# A minibinder against a RelE/ParE family toxin

The target was a RelE/ParE family toxin from a type II toxin-antitoxin system in Alphaproteobacteria. Its site ran from a strand (Leu5 to Arg8) along a basic helical stretch bearing Arg12, Arg13 and Lys16, to a second helix bearing Ile34, Glu38 and Arg45. The 83-residue binder met it mainly with helix 1, an acidic loop and helix 3. All structures and changes in binding were computed, and none was measured.

Target sequence: MTRALKFRPAARRNVKRLAVFLGEAPESIADALIRKLENETDRLRRTPFIGRPLRDTPLREWITRYGRSAYVIRYTVSDKAVTIVRLWHGKENRPR

Starting binder: NEEEKKILREALELLDEIVKEDDDDDVVVLTPEQEEKIKDLMEYFRQYGASRRLRYIFKLIIRLVDDDFVDDYVIEYNFFFNQ

Structure prediction before any mutation:
């Protein structure tokens, strides 16, 4: 059984910004990002404990890469839901 | 395609109405007008189809609203967007 995907208020604002980007991007770029995001969210809904637990909290973090960027999903897990607390573009320090 | 651009703009405007920058409530509550806009978008997609981008943006909108609303439309949503 797949858990529901829910969003706290800050995460909802993150999702709105993502949707605006997807609407403005060239179609090929948007399609590629959507495929990645669908795969990553399906994975979290099926196997939510793959994210790194944050010490002394109920929070977990999952880091996924897309191109030169990293996206961090911070979330909690209950029996019925994966609740996204925050979603943000993580800075990635790459060798020059 | 101009018609898809118009529908995409309408979906994004709806999302902007639903998600407010100063809203800290845990539950998104739709107005009757917003529910009607969602239903109109769903009927459009059923009749004419939608691009991957437009389907995904609409999926995001549905995921942000109350679970009761999503449950009423899950079959239609899954039929059009998961096949």
């Amino acid at each position: 059984m797949t858990r529901a995907l829910k969003f706290r208020p800050a995460a909802r604002r993150n999702v709105k910004r993502l949707a605006v980007f997807l609407g403005e991007a060239p179609e090929s770029i948007a399609d590629a990002l959507i495929r990645k995001l669908e795969n990553e969210t399906d994975r979290l809904r099926r196997t939510p404990f793959i994210g790194r637990p944050l010490r002394d909290t109920p929070l977990r973090e999952w880091i996924t890469r897309y191109g030169r960027s990293a996206y961090v999903i911070r979330y909690t897990v209950s029996d019925k839901a994966v609740t996204i607390v925050r979603l943000w573009h993580g800075k990635e320090n790459r060798p020059r | 395609n101009e018609e898809e651009k118009k529908i995409l703009r309408e979906a994004l405007e709806l999302l902007d109405e639903i998600v407010k920058e100063d809203d800290d409530d845990d539950v998104v509550v739709l107005t009757p007008e917003q529910e009607e806009k969602i239903k109109d978008l769903m009927e459009y997609f059923r009749q004419y189809g939608a691009s991957r981008r437009l389907r995904y943006i609409f999926k995001l909108i549905i995921r942000l609203v109350d679970d009761d609303f999503v449950d009423d439309y899950v079959i239609e949503y899954n039929f059009f967007f998961n096949q």

Swapped residues below are always the binder's, and the residues they touch are the target's.

## Helix 1 and the acidic loop

The first mutant had glutamine in place of Leu15 and Asp23, lysine in place of Val19 and glutamate in place of Val28. Leu15, Val19 and Val28 had lain against the target's Arg12, Arg13 and Lys16, while Asp23 made a backbone hydrogen bond with Arg13. The swaps made predicted binding far weaker. No reliable pose emerged, perhaps because polar groups had displaced a greasy surface suited to the hydrocarbon stems of arginine and lysine.

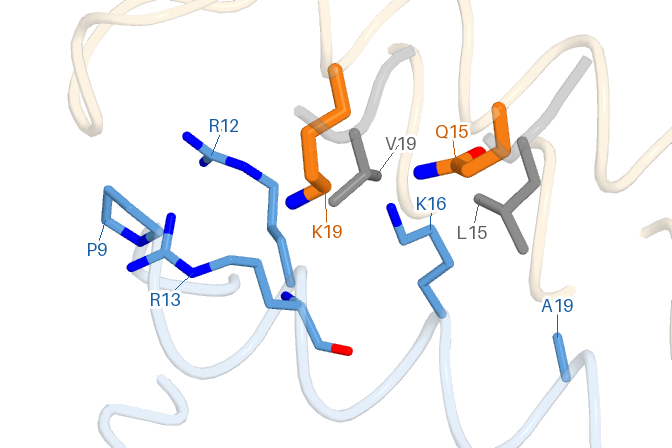
Lysine for Val19 and glutamine for Leu15, laid onto the earlier pose near Arg12, Arg13 and Lys16, with old side chains gray, new ones orange and target residues blue. These views use one predicted model apiece and draw its polar contacts as dashes; a bond that most other predictions lack is treated as absent in the text.

Next came alanine in place of Leu12, threonine in place of Asp24, proline in place of Val27 and methionine in place of Arg63. Leu12 had covered the target's Ala19, Asp24 paired with Arg13, Val27 grazed Arg12, and Arg63 sat near the like-charged Arg45. After these swaps, predicted affinity was much lower. The binder could not be placed with confidence; lost packing and a stiffened loop may have outweighed any relief of repulsion.

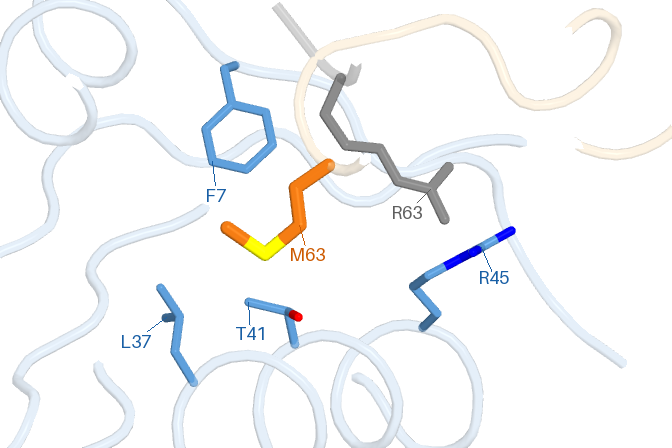
Methionine for Arg63, near the target's Phe7, Leu37, Thr41 and Arg45.

Glycine in place of Asp24 and glutamine in place of Asp67 replaced the salt-bridge partners of the target's Arg13 and Lys6. Lysine in place of Glu35 changed a helix 2 residue with no steady contact. According to the prediction, this mutant bound worse than the best design so far, still the starting one. Gly24 only brushed Pro9 and Gln67 held nothing. The binder's Asp22 gained a bridge to Arg12, apparently too little compensation.

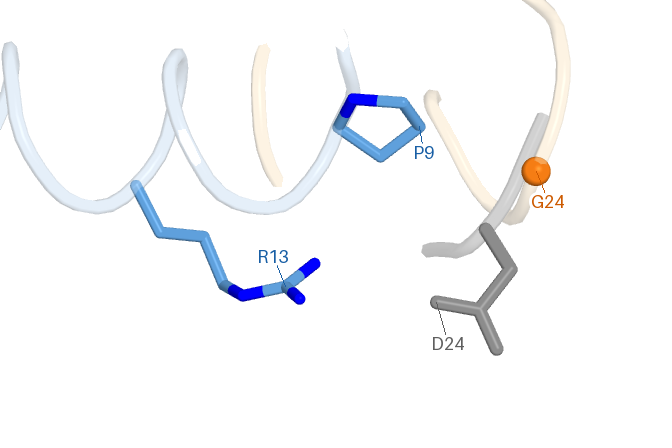
Glycine for Asp24, beside the target's Pro9 and Arg13.

Another mutant carried alanine in place of Glu4, lysine in place of Asp25 and isoleucine in place of Leu64. Glu4 had no steady partner, Asp25 made a backbone hydrogen bond with the target's Arg12, and Leu64 rested on Phe7 and Arg12. Bearing these swaps, the binder was predicted to bind far less strongly. Ile64 kept those contacts and added Val15, but the pose shifted and helix 1 lost packing. Lys25, a positive charge beside Arg8 and Arg12, was a plausible cause.

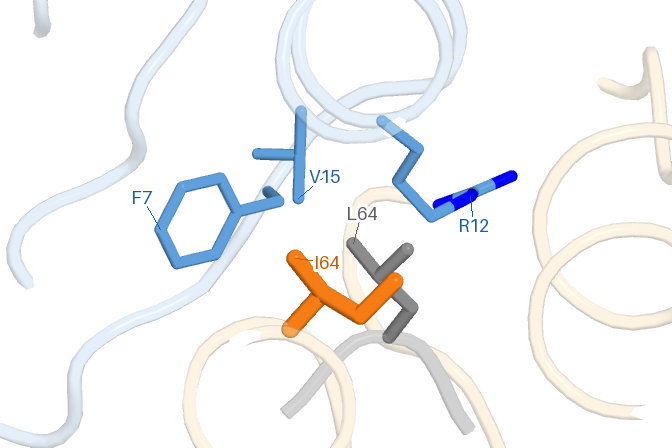
Isoleucine for Leu64, with the target's Phe7, Arg12 and Val15.

## Helix 3 and the target's helical face

Phenylalanine in place of Arg52 and alanine in place of Arg53 came with lysine in place of Leu12 and serine in place of Glu21. Arg52 had lain on the target's Asp31 and Ile34, and Arg53 hydrogen-bonded to the backbone of Leu22, Gly23 and Ala25. Leu12 touched Ala19, and Glu21 engaged Arg13 and Lys16. The mutant showed greatly reduced predicted binding. It had no dependable pose, possibly because anchors on both helices went at once.

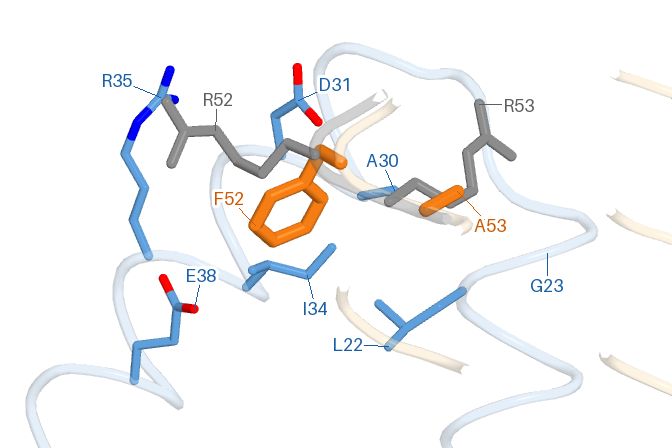
Alanine for Arg53 and phenylalanine for Arg52, laid onto the earlier pose near the target's Leu22, Gly23, Asp31 and Ile34.

Leucine in place of Arg53, the residue bonded to the target's backbone, was combined with glutamine in place of both Leu15, which lay on Lys16, and Lys20, which skimmed Arg13. The binder's modelled hold was far weaker. In a shifted pose, Leu53 settled on Ala19, Leu22 and Ile34, and Gln15 hydrogen-bonded to Arg12. Leucine's side chain cannot donate hydrogen bonds as arginine's does, which may have let the binder slide.

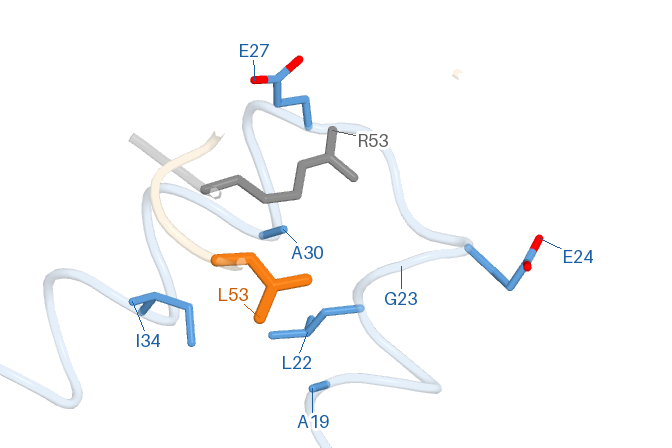
Leucine for Arg53, among the target's Ala19, Leu22, Gly23 and Ile34.

Isoleucine in place of Tyr56 changed a residue spanning the target's Leu22, Ile34, Leu37 and Glu38. Tyrosine went in place of Arg63, near Arg45, and glutamate in place of Asp67, the partner of Lys6. This made predicted binding much weaker. The pose moved: Tyr63 packed widely and hydrogen-bonded to Thr41, and Glu67 paired with Arg45. Ile56, however, reached only Leu22 and Ile34, and helix 1 lost contacts, suggesting that the new interactions came at the expense of the overall fit.

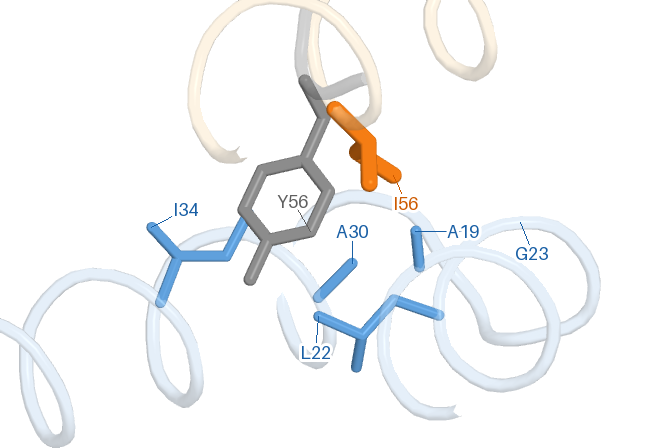
Isoleucine for Tyr56 near the target's Leu22 and Ile34, with the old binder laid onto the new pose.

## The basic patch and the flanking strand

Arginine in place of Glu21 and leucine in place of Asp24 altered two acids facing the target's Arg13 and Lys16. Leucine also went in place of Val27, at the edge of Arg12, and lysine in place of Leu64, on Phe7 and Arg12. Afterwards, computed affinity was far lower. No convincing complex formed, probably because positive charge had been added opposite a positive surface.

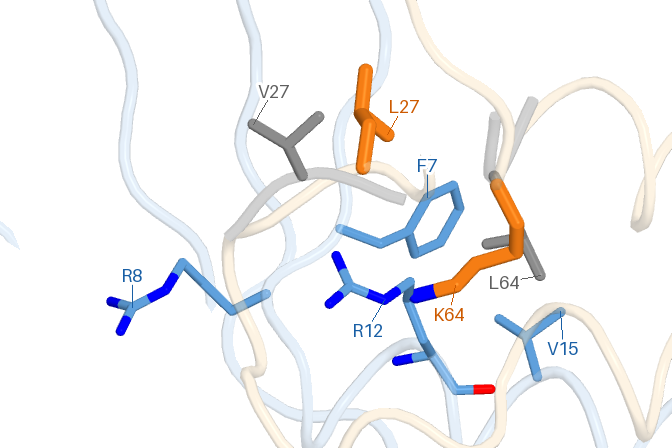
Lysine for Leu64 and leucine for Val27, laid onto the earlier pose near the target's Phe7, Arg8, Arg12 and Val15.

The next mutant had lysine in place of Glu21, valine in place of Leu60 and tyrosine in place of Asp67. The two acids had paired with the target's Lys16 and Lys6, and Leu60 covered Val15. According to the prediction, it bound far worse than the best design so far. Its placement was uncertain, and both the charge reversal and valine's shorter reach could have contributed.

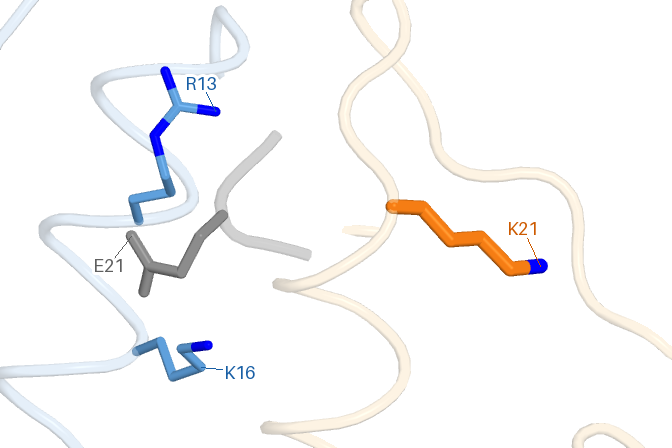
Lysine for Glu21, laid onto the earlier pose beside the target's Arg13 and Lys16.

Tryptophan in place of Leu8 and isoleucine in place of Leu12 reshaped side chains lying on the target's Gly23 and Ala19. With them came glutamate in place of Arg52, on Asp31 and Ile34, and valine in place of Arg63, near Arg45. Bearing these, the binder was expected to bind much less strongly. No trustworthy pose was found. Tryptophan may have crowded the helices, or Glu52 may have been repelled by Asp31.

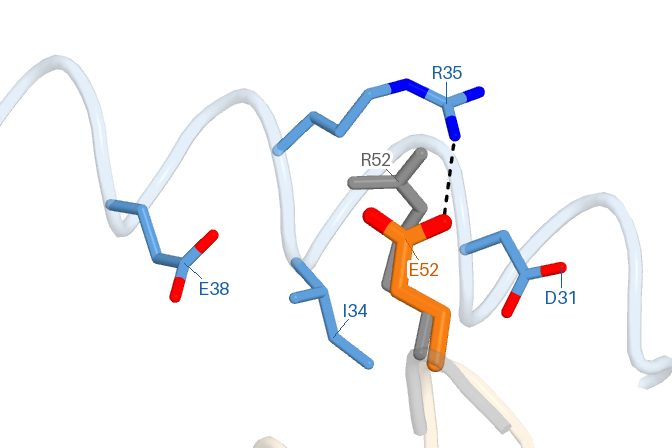
Glutamate for Arg52, near the target's Asp31, Ile34, Arg35 and Glu38.

Asparagine in place of Asp22 and alanine in place of Val65 changed residues without steady contacts. They accompanied glutamine in place of Asp67, the partner of the target's Lys6. This mutant showed improved predicted binding and became the best design so far, with all three swaps carried forward. Asn22 made a backbone hydrogen bond with Arg12, and the binder's Asp23 now bridged to Arg13. Ala65 made no steady contact, Gln67 merely grazed Lys6, and Glu21 lost its bridge to Lys16. Better seating around the two arginines may explain the gain.

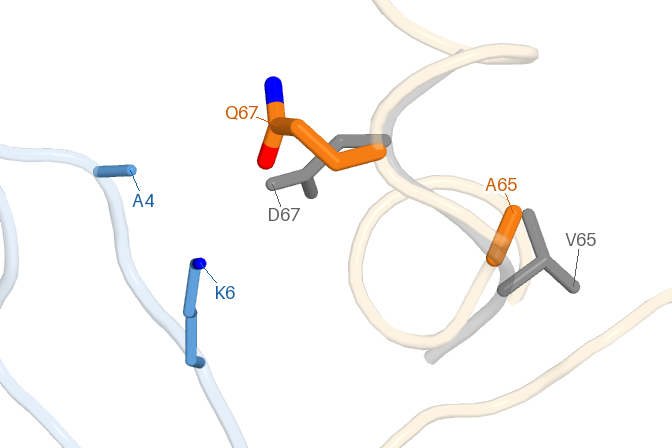
Glutamine for Asp67 and alanine for Val65, near the target's Ala4 and Lys6.

On that design, glutamate went in place of Asp23, glycine in place of Asp25, arginine in place of Lys59 and leucine in place of Gln67. The old residues had engaged the target's Arg13, Arg12, Glu38 and, faintly, Lys6, respectively. The mutant's predicted hold was weaker. Gly25 kept the backbone bond, Arg59 kept the salt bridge, and Leu67 had no steady partner. Glu23 only skimmed Pro9 and Arg13, so the lost bridge was a likely cost.

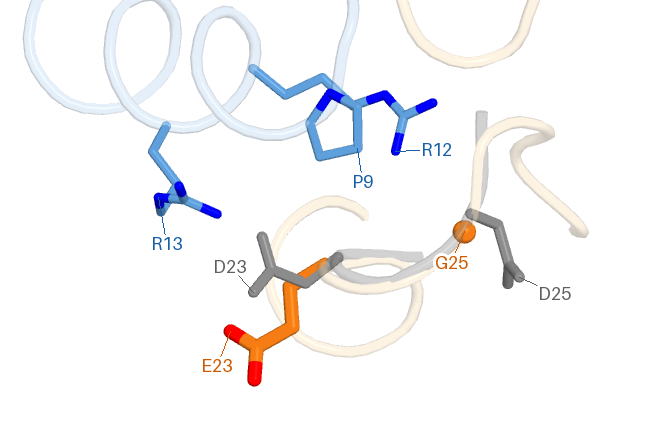
Glycine for Asp25 and glutamate for Asp23, with the target's Pro9, Arg12 and Arg13.

## The rim around the target's Ile34

Lysine in place of Arg52 and glutamate in place of Arg53 replaced the residues lying on the target's Asp31, Ile34 and Arg35 and bonding to its backbone. Serine in place of Leu8 and valine in place of Leu15 shortened side chains near Gly23 and Lys16. The swaps made predicted binding far weaker. The pose was unresolved, perhaps because glutamate cannot donate to backbone carbonyls and would sit near the acidic Glu27 and Asp31.

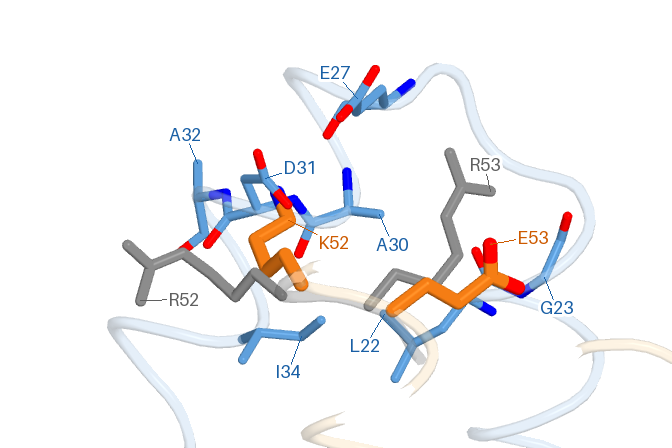
Lysine for Arg52 and glutamate for Arg53, laid onto the earlier pose near the target's Leu22, Gly23, Glu27 and Asp31.

Histidine in place of Arg52 and asparagine in place of Tyr56 changed two residues covering the target's Ile34, while tryptophan went in place of Asp23, the partner of Arg13. After this, predicted affinity was much lower. No reliable arrangement appeared. Asparagine was probably too small and polar for the patch under tyrosine, though the other swaps could have mattered as much.

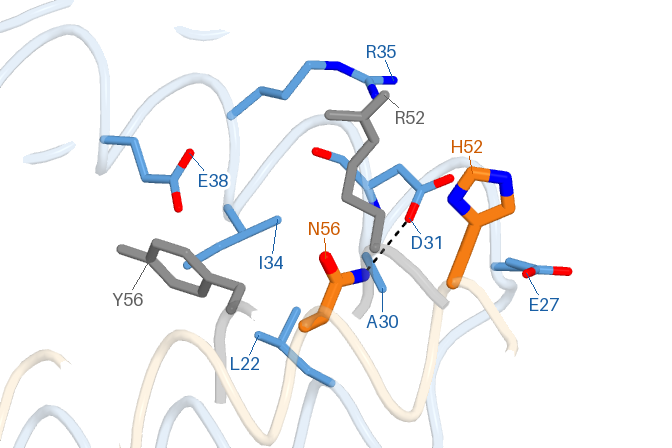
Asparagine for Tyr56 and histidine for Arg52, with the target's Leu22, Asp31, Ile34 and Glu38.

Isoleucine in place of Arg52, again over Asp31 and Ile34, came with phenylalanine in place of Leu15 and tryptophan in place of Asp16. Leu15 had brushed the target's Lys16 and Ala19, and Asp16 paired with Lys16. According to the prediction, the mutant bound far worse than the best design so far. It lacked a credible pose; two neighbouring rings may have been too bulky, and isoleucine could not complement Asp31.

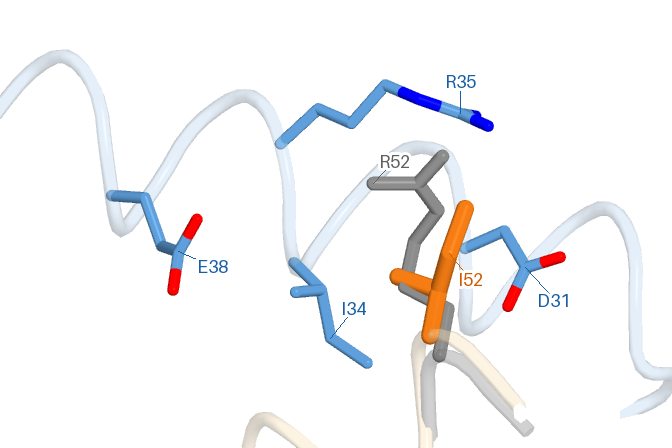
Isoleucine for Arg52, near the target's Asp31, Ile34, Arg35 and Glu38.

## The target's Arg8, Lys16 and Ala19

One mutant combined valine in place of Asp16, glycine in place of Asp24, glutamate in place of Asp26 and isoleucine in place of Leu64. Asp16 and Asp26 had bridged to the target's Lys16 and Arg8, Asp24 by now had no steady contact, and Leu64 lay on Phe7 and Arg12. Bearing these swaps, the binder was predicted to bind more strongly, and all four were kept in the new best design so far.

Val16 packed against Lys16, and Glu26 held Arg8 while making a backbone hydrogen bond with Arg12. Gly24 and Ile64 made only light contacts. The binder's Leu15 and Ile57 closed onto Ala19, and Val19 onto Lys16, so snugger packing may have helped. Gly24 and Ile64 had each appeared in a mutant predicted to bind worse, a reminder that grouped swaps cannot be judged singly.

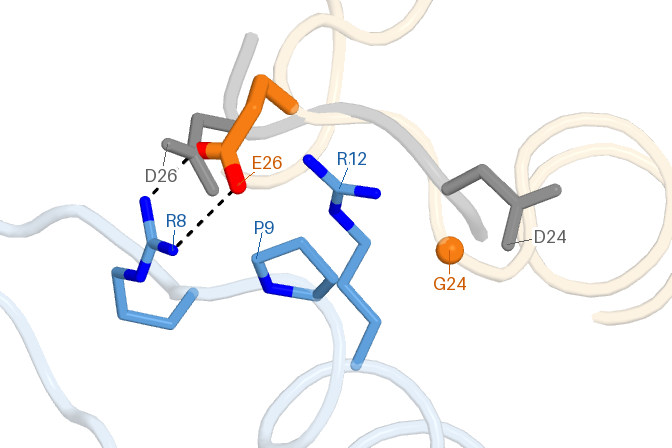
Glutamate for Asp26 and glycine for Asp24, with the target's Arg8, Pro9 and Arg12.

Glutamate then went in place of Lys20, serine in place of Glu26 and valine in place of Ile57. Lys20 had skimmed the target's Lys16, Glu26 held Arg8 and Arg12, and Ile57 covered Ala19 and Leu22. The mutant showed essentially unchanged predicted binding and was not kept. Ser26 retained only the backbone bond and Val57 lost its packing, but Glu20 gained a salt bridge to Lys16 that may have offset both.

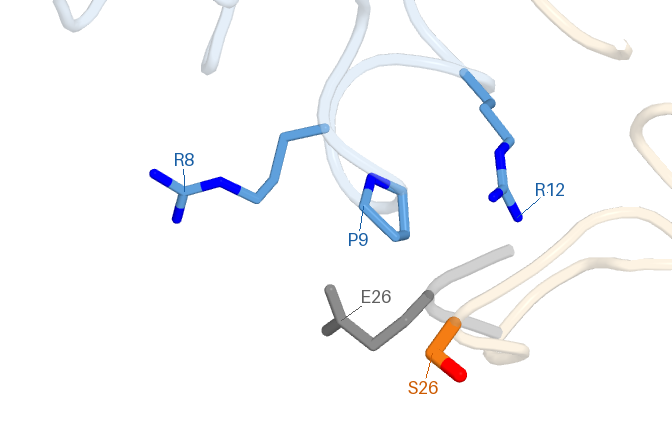
Serine for Glu26, beside the target's Arg8, Pro9 and Arg12.

Methionine in place of Leu8, histidine in place of Arg53 and glutamate in place of Arg63 followed. Leu8 had grazed the target's Gly23, Arg53 bonded to the backbone there, and Arg63 lay on Leu5 and Phe7 near Arg45. The binder's computed hold was weaker. Met8 had no steady contact, Glu63 paired with Arg45, and His53 turned to Asp31 and Ile34. The new bridge apparently did not repay the lost backbone bonds, which included the one between the binder's Asn22 and Arg12.

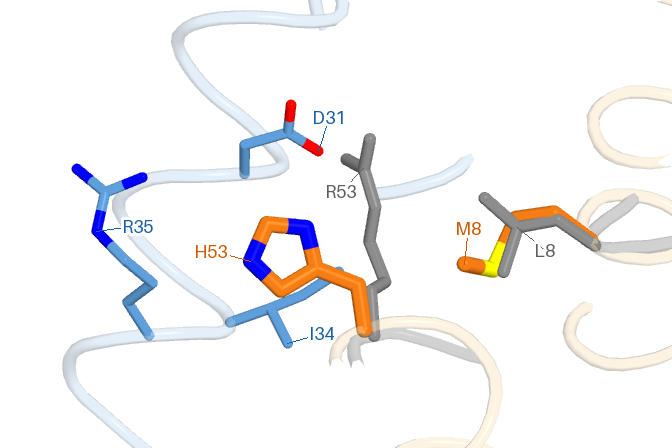
Histidine for Arg53 and methionine for Leu8, with the old binder laid onto the new pose and the target's Asp31, Ile34 and Arg35 drawn.

Methionine in place of Val16, aspartate in place of Ser51 and valine in place of Ile57 changed residues on the target's Lys16, at the edge of Glu27, and on Ala19 and Leu22, respectively. This made predicted binding far weaker. Met16 reached Val20 as well as Lys16, but Asp51 sat near the like-charged Glu27, Val57 lost contact, and the binder's Arg53 lost its bond to Gly23. Because Val57 had appeared before without a net loss, repulsion at Asp51 was a reasonable, though unproven, suspect.

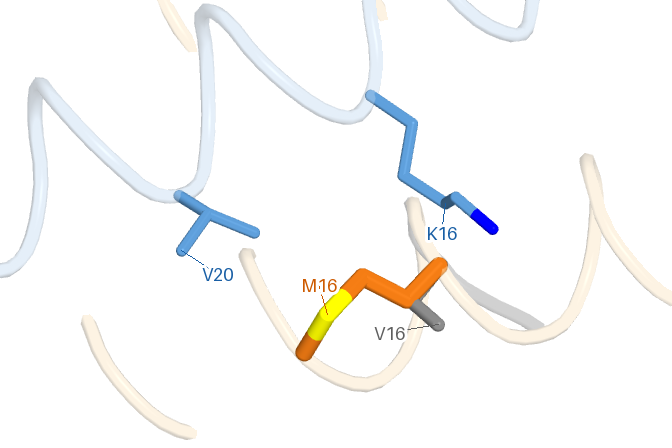
Methionine for Val16, with the target's Lys16 and Val20.

## The interface as a whole

The best design overall carried Val16, Asn22, Gly24, Glu26, Ile64, Ala65 and Gln67. It had a confidently modelled interface and was predicted to bind far better than the starting design.

Final binder: NEEEKKILREALELLVEIVKENDGDEVVVLTPEQEEKIKDLMEYFRQYGASRRLRYIFKLIIRIADQDFVDDYVIEYNFFFNQ

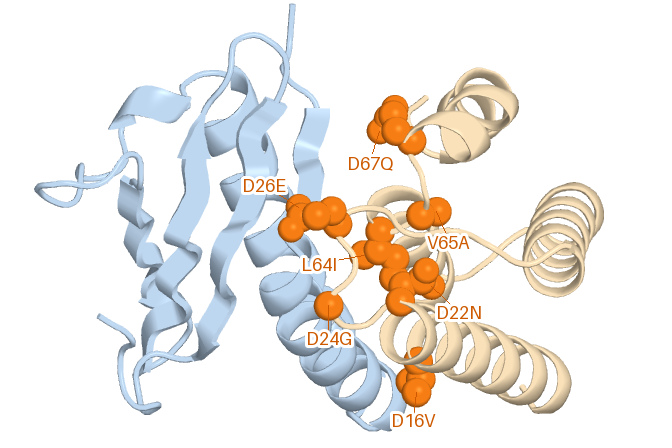
The final complex, with the target pale blue, the binder pale orange and side chains that differ from the start as orange spheres.

The predictions favored meeting the target's basic patch in two ways. Medium-sized aliphatic residues at binder positions 12, 15, 16, 19 and 28 covered Ala19 and the stems of Arg12 and Lys16. Acids at 23 and 26 paired with Arg13 and Arg8, while positions 22, 25 and 26 made backbone hydrogen bonds with Arg12.

On helix 3, the favored design kept the binder's Arg53 against the target's backbone, Arg52 over Asp31 and Ile34, and the broad ring of Tyr56 across Leu22 and Ile34. Its Ile57 and Leu60 supplied further packing, and Lys59 paired with Glu38. Salt bridges from binder positions 16, 24 and 67 appeared dispensable.

Since every swap was tried in company, the cautions remained inferences. The predictions argued against replacing the binder's Arg52, Arg53 or Tyr56, adding positive charge opposite the basic patch, putting bulky rings on the contact face of helix 1, and placing an acid beside the target's Glu27.